# A Helical Minibinder on the Surface of Ferredoxin

The surface this binder covers is a largely nonpolar patch on a ferredoxin from Bacteria candidate phyla. A loop rich in glycine and alanine runs into a short helix bearing exposed valine and leucine side chains, with a proline from another loop nearby and a strand and acidic turn to one side.

Target sequence: MKIRIDRKECIGAGTCVVLAPNTFELDDELIAVLRSPERGKGKSGKGKDTDTDIIAAAKSCPVLAIILEANTGKQIYP

Starting binder, a 92-residue minibinder: SQRNRRRARALIKLMNRKIPWIPKLRRMIKDLEESGALSKKDKKKLRENKIKLRKSKRAYSVQLNFFLQLVGDDKEFLKDADFFKKVYKEIQ

Structure prediction before any mutation:
């Protein structure tokens, strides 16, 4: 599953970080970004969020800024 | 539940990070509006900061509503709930 974040639409609510803390973080401008594996040190758990957690995170976004795609390229959400 | 309490504490951190941004954005907007000579670049910055302020206030409202849903009447978070509700009224 592939994840894209529309920075222009994101309002920085951070509900995605709450629901999928190993996938999302807020950057210095308080906008949602994907966690980098190289930048994961000193942060919450080494685990990976499930697809269910990531889908819930995307659904929690009040402006639908998180786009989920199957590896085939088909859009899953929204 | 323990999961809800962990998420509630995460939301407290998010709201605390957002709170100082709102007065900062208001000061930046005020300073630009009171400037005597606004360039094209300054007018663009003014519009962008107004958009950021509106988005920040909406983001805080979303954070607060989710926090209140998670904590309900949990006594651990009563003071936090009262504080963040007061902040919400102040940032209107």
């Amino acid at each position: 599953m592939k994840i894209r974040i529309d920075r222009k639409e994101c309002i920085g609510a951070g509900t995605c970080v709450v629901l999928a803390p190993n996938t999302f973080e807020l950057d210095d401008e308080l906008i949602a970004v994907l966690r980098s594996p190289e930048r994961g040190k000193g942060k919450s758990g080494k685990g990976k969020d499930t697809d269910t957690d990531i889908i819930a995170a995307a659904k929690s976004c009040p402006v639908l800024a998180i786009i989920l795609e199957a590896n085939t390229g088909k859009q899953i959400y929204p | 539940s323990q999961r809800n309490r962990r998420r509630a504490r995460a939301l407290i951190k998010l709201m605390n990070r957002k709170i100082p941004w709102i007065p900062k954005l208001r000061r930046m907007i005020k300073d630009l509006e009171e400037s005597g000579a606004l360039s094209k670049k300054d007018k663009k910055k003014l519009r962008e900061n107004k958009i950021k302020l509106r988005k920040s206030k909406r983001a805080y409202s979303v954070q607060l509503n989710f926090f209140l849903q998670l904590v309900g009447d949990d006594k651990e978070f009563l003071k936090d709930a009262d504080f963040f509700k007061k902040v919400y009224k102040e940032i209107q």

All structures and binding effects described here are predicted by computation, not measured at the bench.

Two binder helices make the initial contacts. Helix 1 lays Arg7, Leu11 and Leu14 against the target's Gly14, Val18 and Leu19. Helix 2 presents Lys55, Arg58, Ala59, Val62, Gln63 and Phe66, mainly to the target's Ile11, Ala13, Thr15, Val18 and Pro62. Every mutation is made in the binder, and each mutant is compared with the template, meaning the best design up to that point.

## The target's strand and the Ile11 to Gly14 loop

R17E reverses a charge on helix 1, where Arg17 only grazes the target's Leu26, Asp27 and Leu30. Predicted binding is reduced, and the mutant cannot be placed reliably on the target. The target's Asp27, Asp28 and Glu29 make this edge acidic, so it probably welcomes a positive side chain and repels a carboxylate.

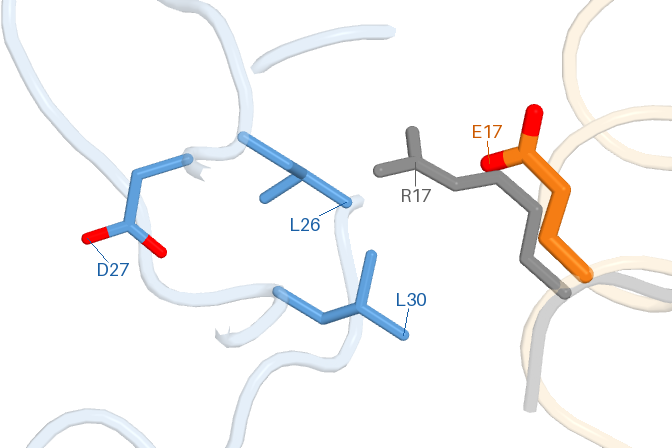
R17E beside the target's Leu26, Asp27 and Leu30, with the old side chain in gray, the new one in orange and target residues in blue. Here and below, any dashes link polar atoms that lie close in one sampled model; the text counts only contacts that most of the models share.

On helix 2, Ala59 rests against the target's Ile11 and Ala13. Replacing it with glutamate, A59E, is predicted to be severely damaging. No dependable binding arrangement emerges. A methyl group can sit very close to this loop, whereas glutamate probably needs more room and brings a charge into nonpolar surroundings.

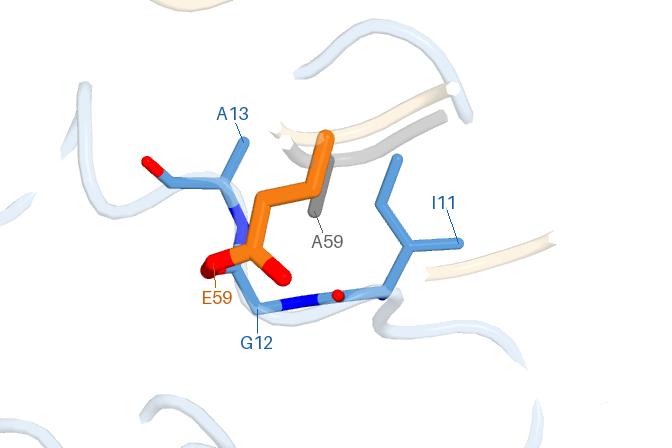
A59E with the target's Ile11, Gly12 and Ala13.

K55L removes a lysine that hydrogen-bonds to the backbone of the target's Lys8 and leans on its Ile11. The mutation is predicted to be damaging, and the mutant's position on the target is uncertain. Lysine can do two jobs, making nonpolar contact with its stem while its amino group reaches a backbone carbonyl. Leucine could do only the first, which may explain the loss.

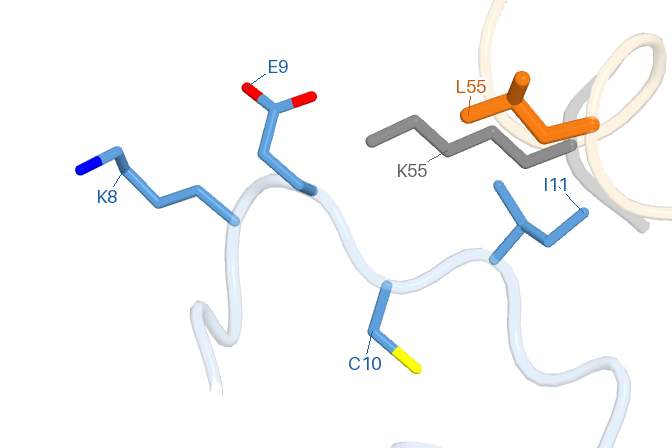
K55L alongside the target's Lys8, Glu9, Cys10 and Ile11.

Q63N shortens Gln63, which touches the target's Ala13 and hydrogen-bonds to its backbone. Predicted binding is reduced, with no well-defined complex to inspect. Asparagine keeps the amide but holds it one carbon closer to the helix, so it may simply fall short of the loop.

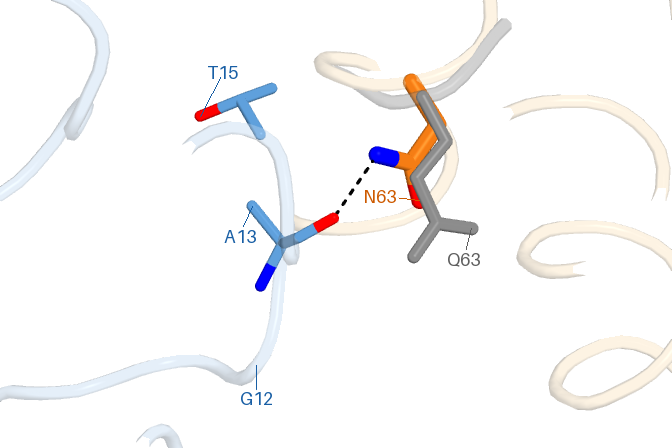
Q63N near the target's Gly12, Ala13 and Thr15.

Back on helix 1, L14Q puts an amide in place of the leucine lying over the target's Gly14. This is predicted to be damaging, and the binder no longer settles convincingly on the surface. The target's Val17 and Leu26 are close by, and glutamine would probably give up contact with water there without finding a polar partner.

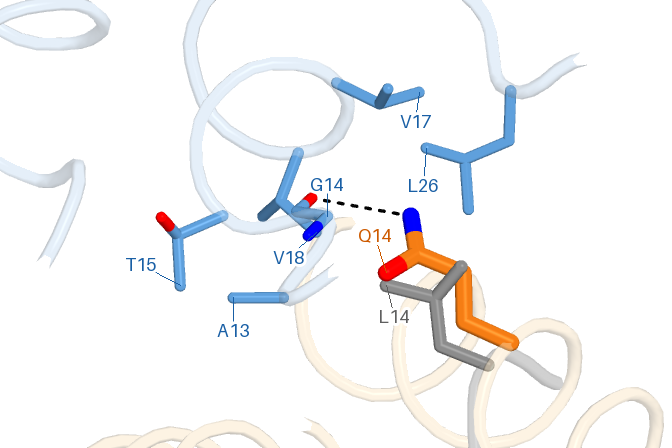
L14Q among the target's Ala13, Gly14, Thr15, Val17, Val18 and Leu26.

## Along the face of helix 2

A59L enlarges the binder's contact with the target's Ile11 and Ala13 while keeping it nonpolar. Predicted binding is sharply reduced, and the docking is unreliable. Since leucine carries no charge, the result suggests that bulk alone is enough to disturb this site.

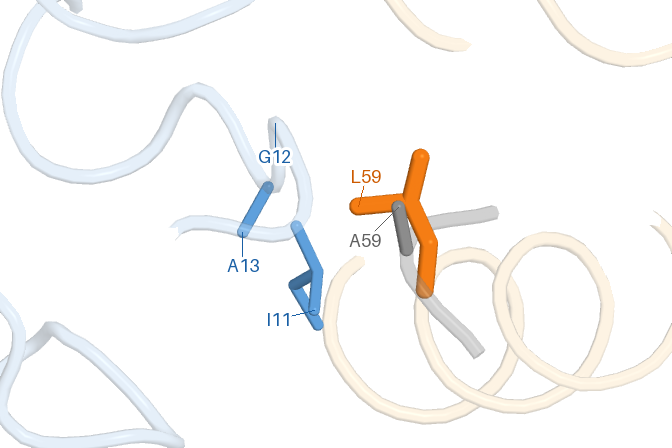
A59L against the target's Ile11, Gly12 and Ala13.

A59I offers the same two target residues a side chain that branches at its first carbon, in place of alanine's methyl. It too is predicted to be highly damaging and yields no trustworthy complex. Moving the branch toward the backbone probably does nothing to relieve the crowding.

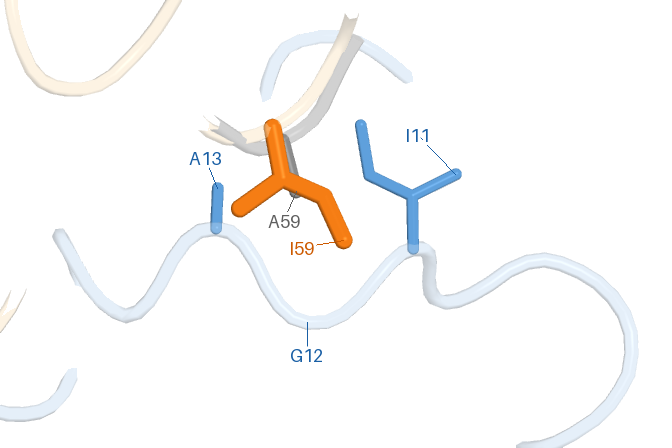
A59I facing the target's Ile11, Gly12 and Ala13.

With A59Q, the alanine beside the target's Ile11 and Ala13 becomes a flexible, neutral glutamine. Again predicted binding is greatly reduced, and the mutant's placement is unresolved. Charged, nonpolar and neutral polar replacements fare alike, which points to their shared feature: all are larger than alanine.

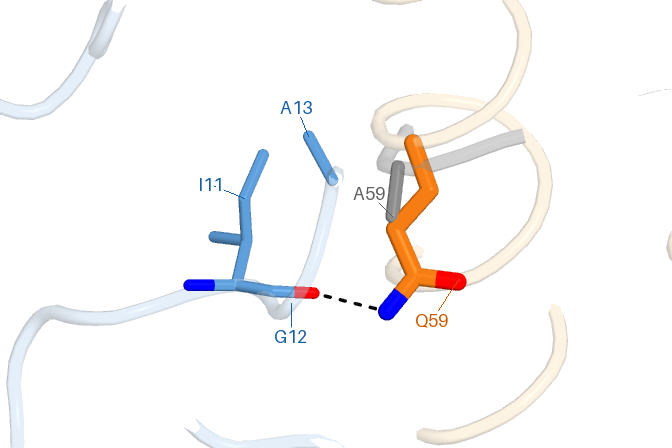
A59Q next to the target's Ile11, Gly12 and Ala13.

Farther along the helix, Phe66 covers the target's Thr15 and Val18. The mutation F66L is predicted to be damaging, leaving the binding geometry in doubt. Leucine is hydrophobic but shorter than phenylalanine, and it may not span the distance to the target's helix.

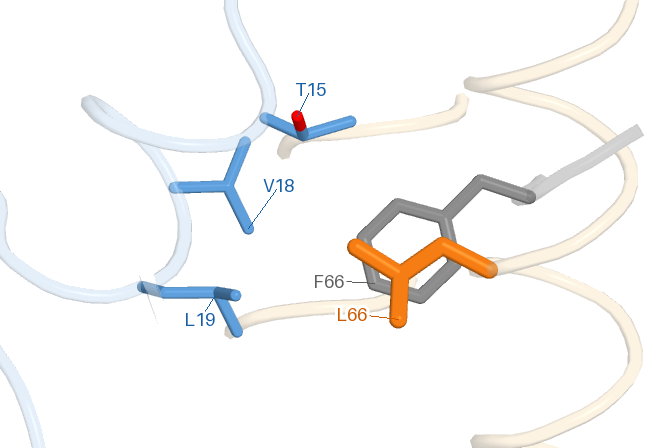
F66L with the target's Thr15, Val18 and Leu19.

Q63F exchanges the glutamine that touches and hydrogen-bonds to the target's Ala13 for an aromatic ring. It is predicted to be tolerated, with no clear gain, so the starting design remains the template. Phe63 lies over the target's Ala13 and Gly14, and the binder's Leu14 picks up the target's Val17 and Leu26. However, the binder's Arg58 loses its hydrogen bond to the backbone of target Pro62, and Ala59 parts from target Ala13. Added nonpolar contact seems to offset these losses. Taken with Q63N, this suggests that reach matters more at position 63 than the amide itself.

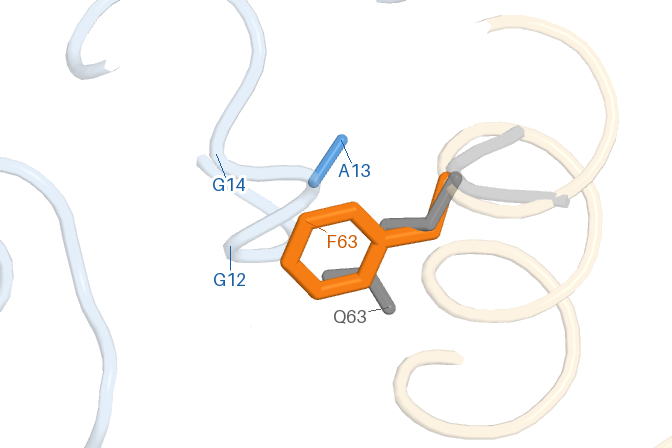
Q63F over the target's Gly12, Ala13 and Gly14.

## Helix 1 and the target's valines and leucines

L14I replaces the leucine over the target's Gly14 with its isomer. Predicted binding is greatly improved, and this mutant becomes the template. Ile14 keeps the glycine contact and also meets the target's Val17 and Leu26. Nearby, the binder's Arg17 now hydrogen-bonds to the backbone of target Asp27 and lies against target Leu30. Size and polarity are essentially the same, so shape is the likely cause: the earlier branch appears to fit the hollow above the glycine and let helix 1 settle toward the strand.

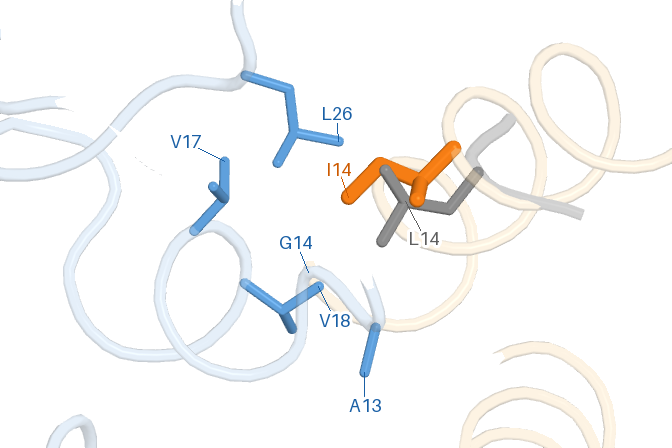
L14I amid the target's Ala13, Gly14, Val17, Val18 and Leu26.

I14F next sets a ring where Ile14 meets the target's Gly14, Val17 and Leu26. The change is predicted to be strongly damaging. Phe14 retains those partners and adds target Val18, but the binder's Arg7 loses target Leu19 and Arg17 loses its bond to target Asp27. The ring probably props the helix out of position, so broader contact at one residue costs contacts on either side.

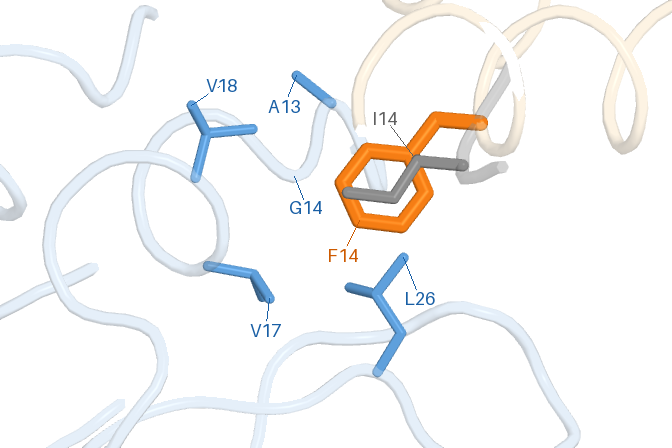
I14F surrounded by the target's Ala13, Gly14, Val17, Val18 and Leu26.

R7I substitutes a compact hydrocarbon for the arginine lying across the target's Val18 and Leu19. Predicted binding is essentially unchanged, and the mutation is not carried forward. Ile7 touches only Val18, which the binder's Ala10 now also reaches. Meanwhile the binder's Phe66 loses that valine, and Arg58 loses its hydrogen bond to target Pro62. Arginine seems to serve here mainly through its nonpolar stem, with its charge dispensable.

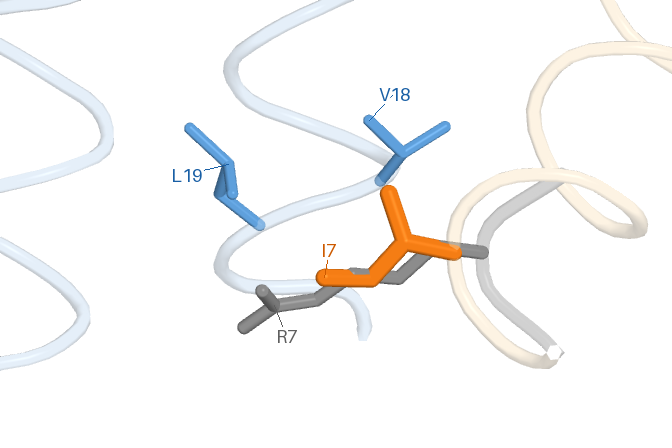
R7I beside the target's Val18 and Leu19.

## Helix 2 at the target's Ala13

The binder's Val62 bridges the target's Ala13 and Pro62. V62Q, which makes it longer and polar, is predicted to be damaging. Gln62 keeps the proline contact but loses the alanine. A compact nonpolar side chain probably fills the space between the two loops better than a flexible amide does.

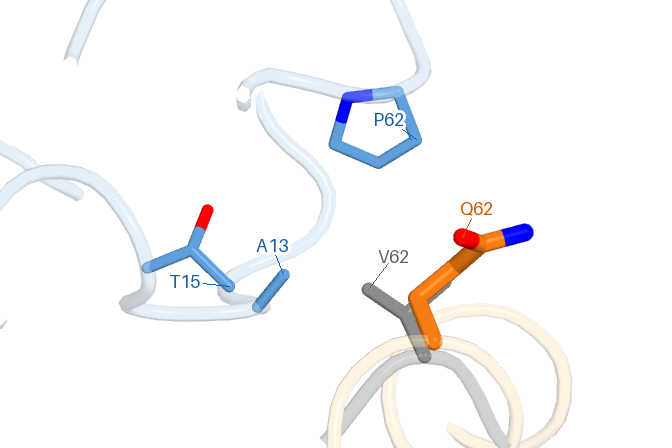
V62Q near the target's Ala13, Thr15 and Pro62.

A59I is now made in the template containing Ile14, where Ala59 still nestles against the target's Ile11 and Ala13. Predicted binding is drastically reduced, and once more no credible complex forms. The better fit of helix 1 apparently cannot compensate for crowding under helix 2.

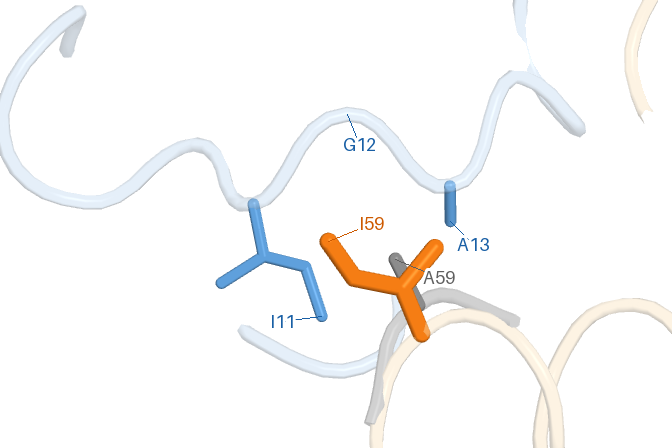
A59I in the Ile14 template, with the target's Ile11, Gly12 and Ala13.

## Around the target's Val18

A10L enlarges a helix 1 alanine that has no lasting contact with the target. The mutation is predicted to be advantageous and joins L14I in the template. Leu10 reaches the target's Val17 and Val18, although the binder's Ile14 gives up its contact with target Gly14. Unlike Ala59, this alanine appears to have spare room in front of it, so a larger side chain can cover exposed hydrophobic surface.

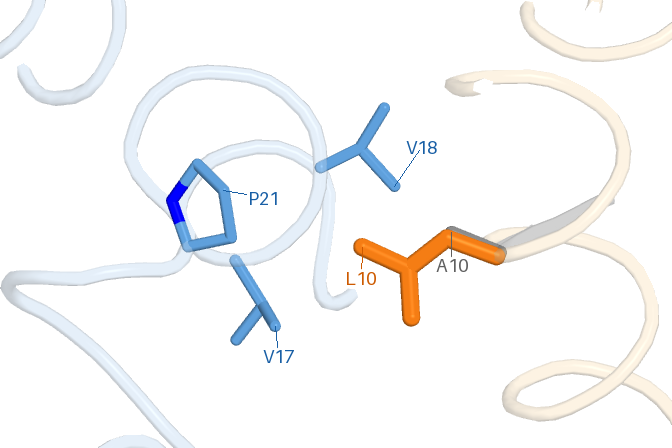
A10L with the target's Val17, Val18 and Pro21.

In this template, Phe66 touches the target's Thr15, Val18 and Leu19. F66M trades its ring for a flexible chain and is predicted to be tolerated; without a clear gain, phenylalanine stays. Met66 keeps the same partners, while the binder's Leu10 loses target Val18. Methionine extends farther than leucine, so length and nonpolar character may count for more than aromaticity, though F66L was made in an earlier template.

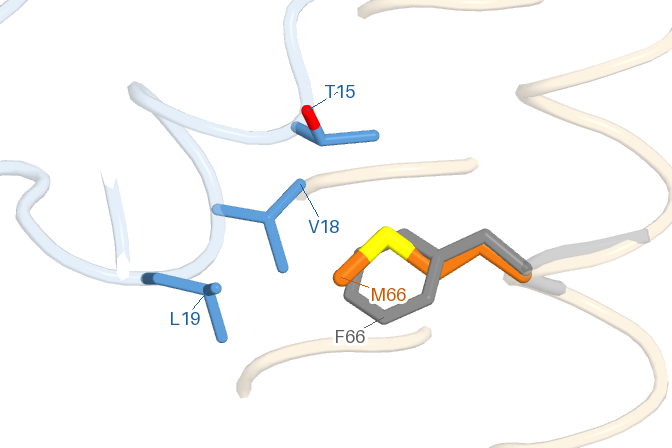
F66M against the target's Thr15, Val18 and Leu19.

## The target's Asp27 edge and Ile11 loop

R17W replaces the arginine that now hydrogen-bonds to the backbone of the target's Asp27 and rests on its Leu30. Predicted binding is much reduced. Trp17 contacts the target's Leu26 and Leu30, and the binder's Lys18 gains a hydrogen bond to the backbone of target Gly12, but the bond to Asp27 is gone. Both glutamate and tryptophan remove a positive charge beside the acidic turn, which nonpolar contact seems unable to replace.

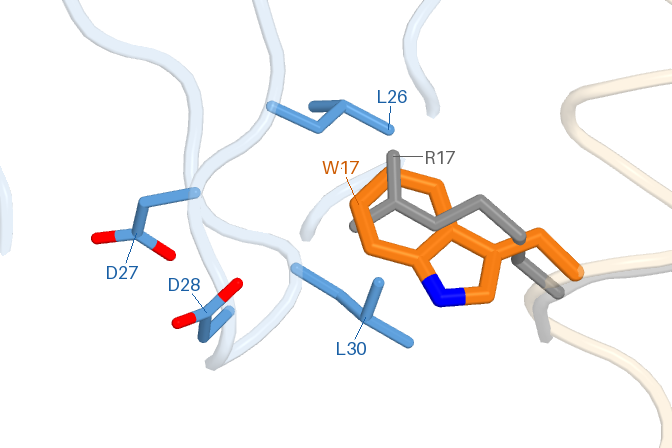
R17W alongside the target's Leu26, Asp27, Asp28 and Leu30.

A59D places a short acidic side chain where alanine meets the target's Ile11 and Ala13. It is predicted to be severely damaging, and the mutant has no reliable position on the target. Even aspartate is probably too large for the gap, and burying its charge would add a further cost.

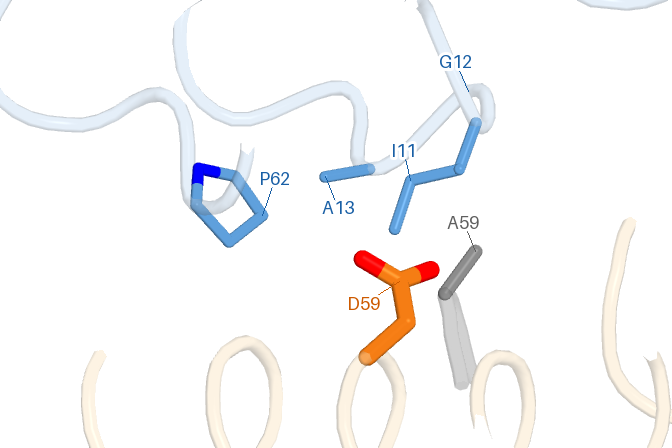
A59D with the target's Ile11, Gly12, Ala13 and Pro62.

## The interface as a whole

The best design carries L14I and A10L. Its predicted binding is greatly improved over the start, and its interface is modelled with confidence.

Final binder: SQRNRRRARLLIKIMNRKIPWIPKLRRMIKDLEESGALSKKDKKKLRENKIKLRKSKRAYSVQLNFFLQLVGDDKEFLKDADFFKKVYKEIQ

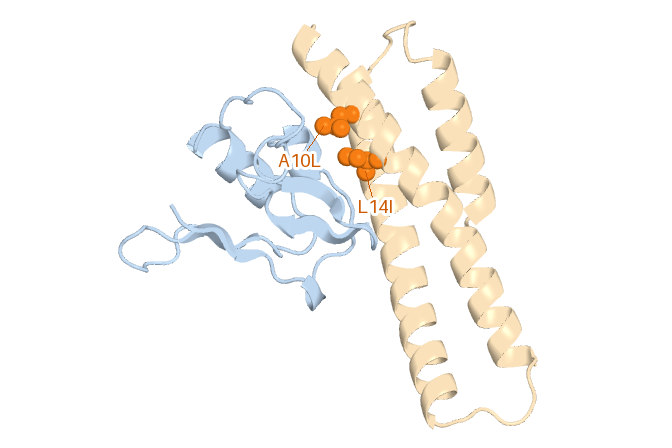
The whole final complex, with the target in pale blue, the binder in pale orange and the side chains that differ from the start as orange spheres.

On helix 1, the predictions favor aliphatic side chains fitted to the target's Val17, Val18 and Leu26: leucine at binder position 10 and isoleucine at 14, where an amide or a ring is unfavorable. Position 7 accepts arginine or isoleucine. At the acidic edge they favor Arg17, bonded to the backbone of target Asp27, over an acidic or aromatic residue. The binder's Leu11 also touches target Val18, and its Lys18 and Trp21 touch target Leu30, but these positions are untested.

On helix 2, the predictions favor lysine at 55 to reach the backbone of target Lys8, and a compact nonpolar valine at 62. Positions 63 and 66 appear to need length, with glutamine or phenylalanine at the first and phenylalanine or methionine at the second, so shorter substitutes are best avoided. Above all, they favor keeping alanine at 59, against the target's Ile11 and Ala13, where every larger side chain tried is predicted to be highly damaging.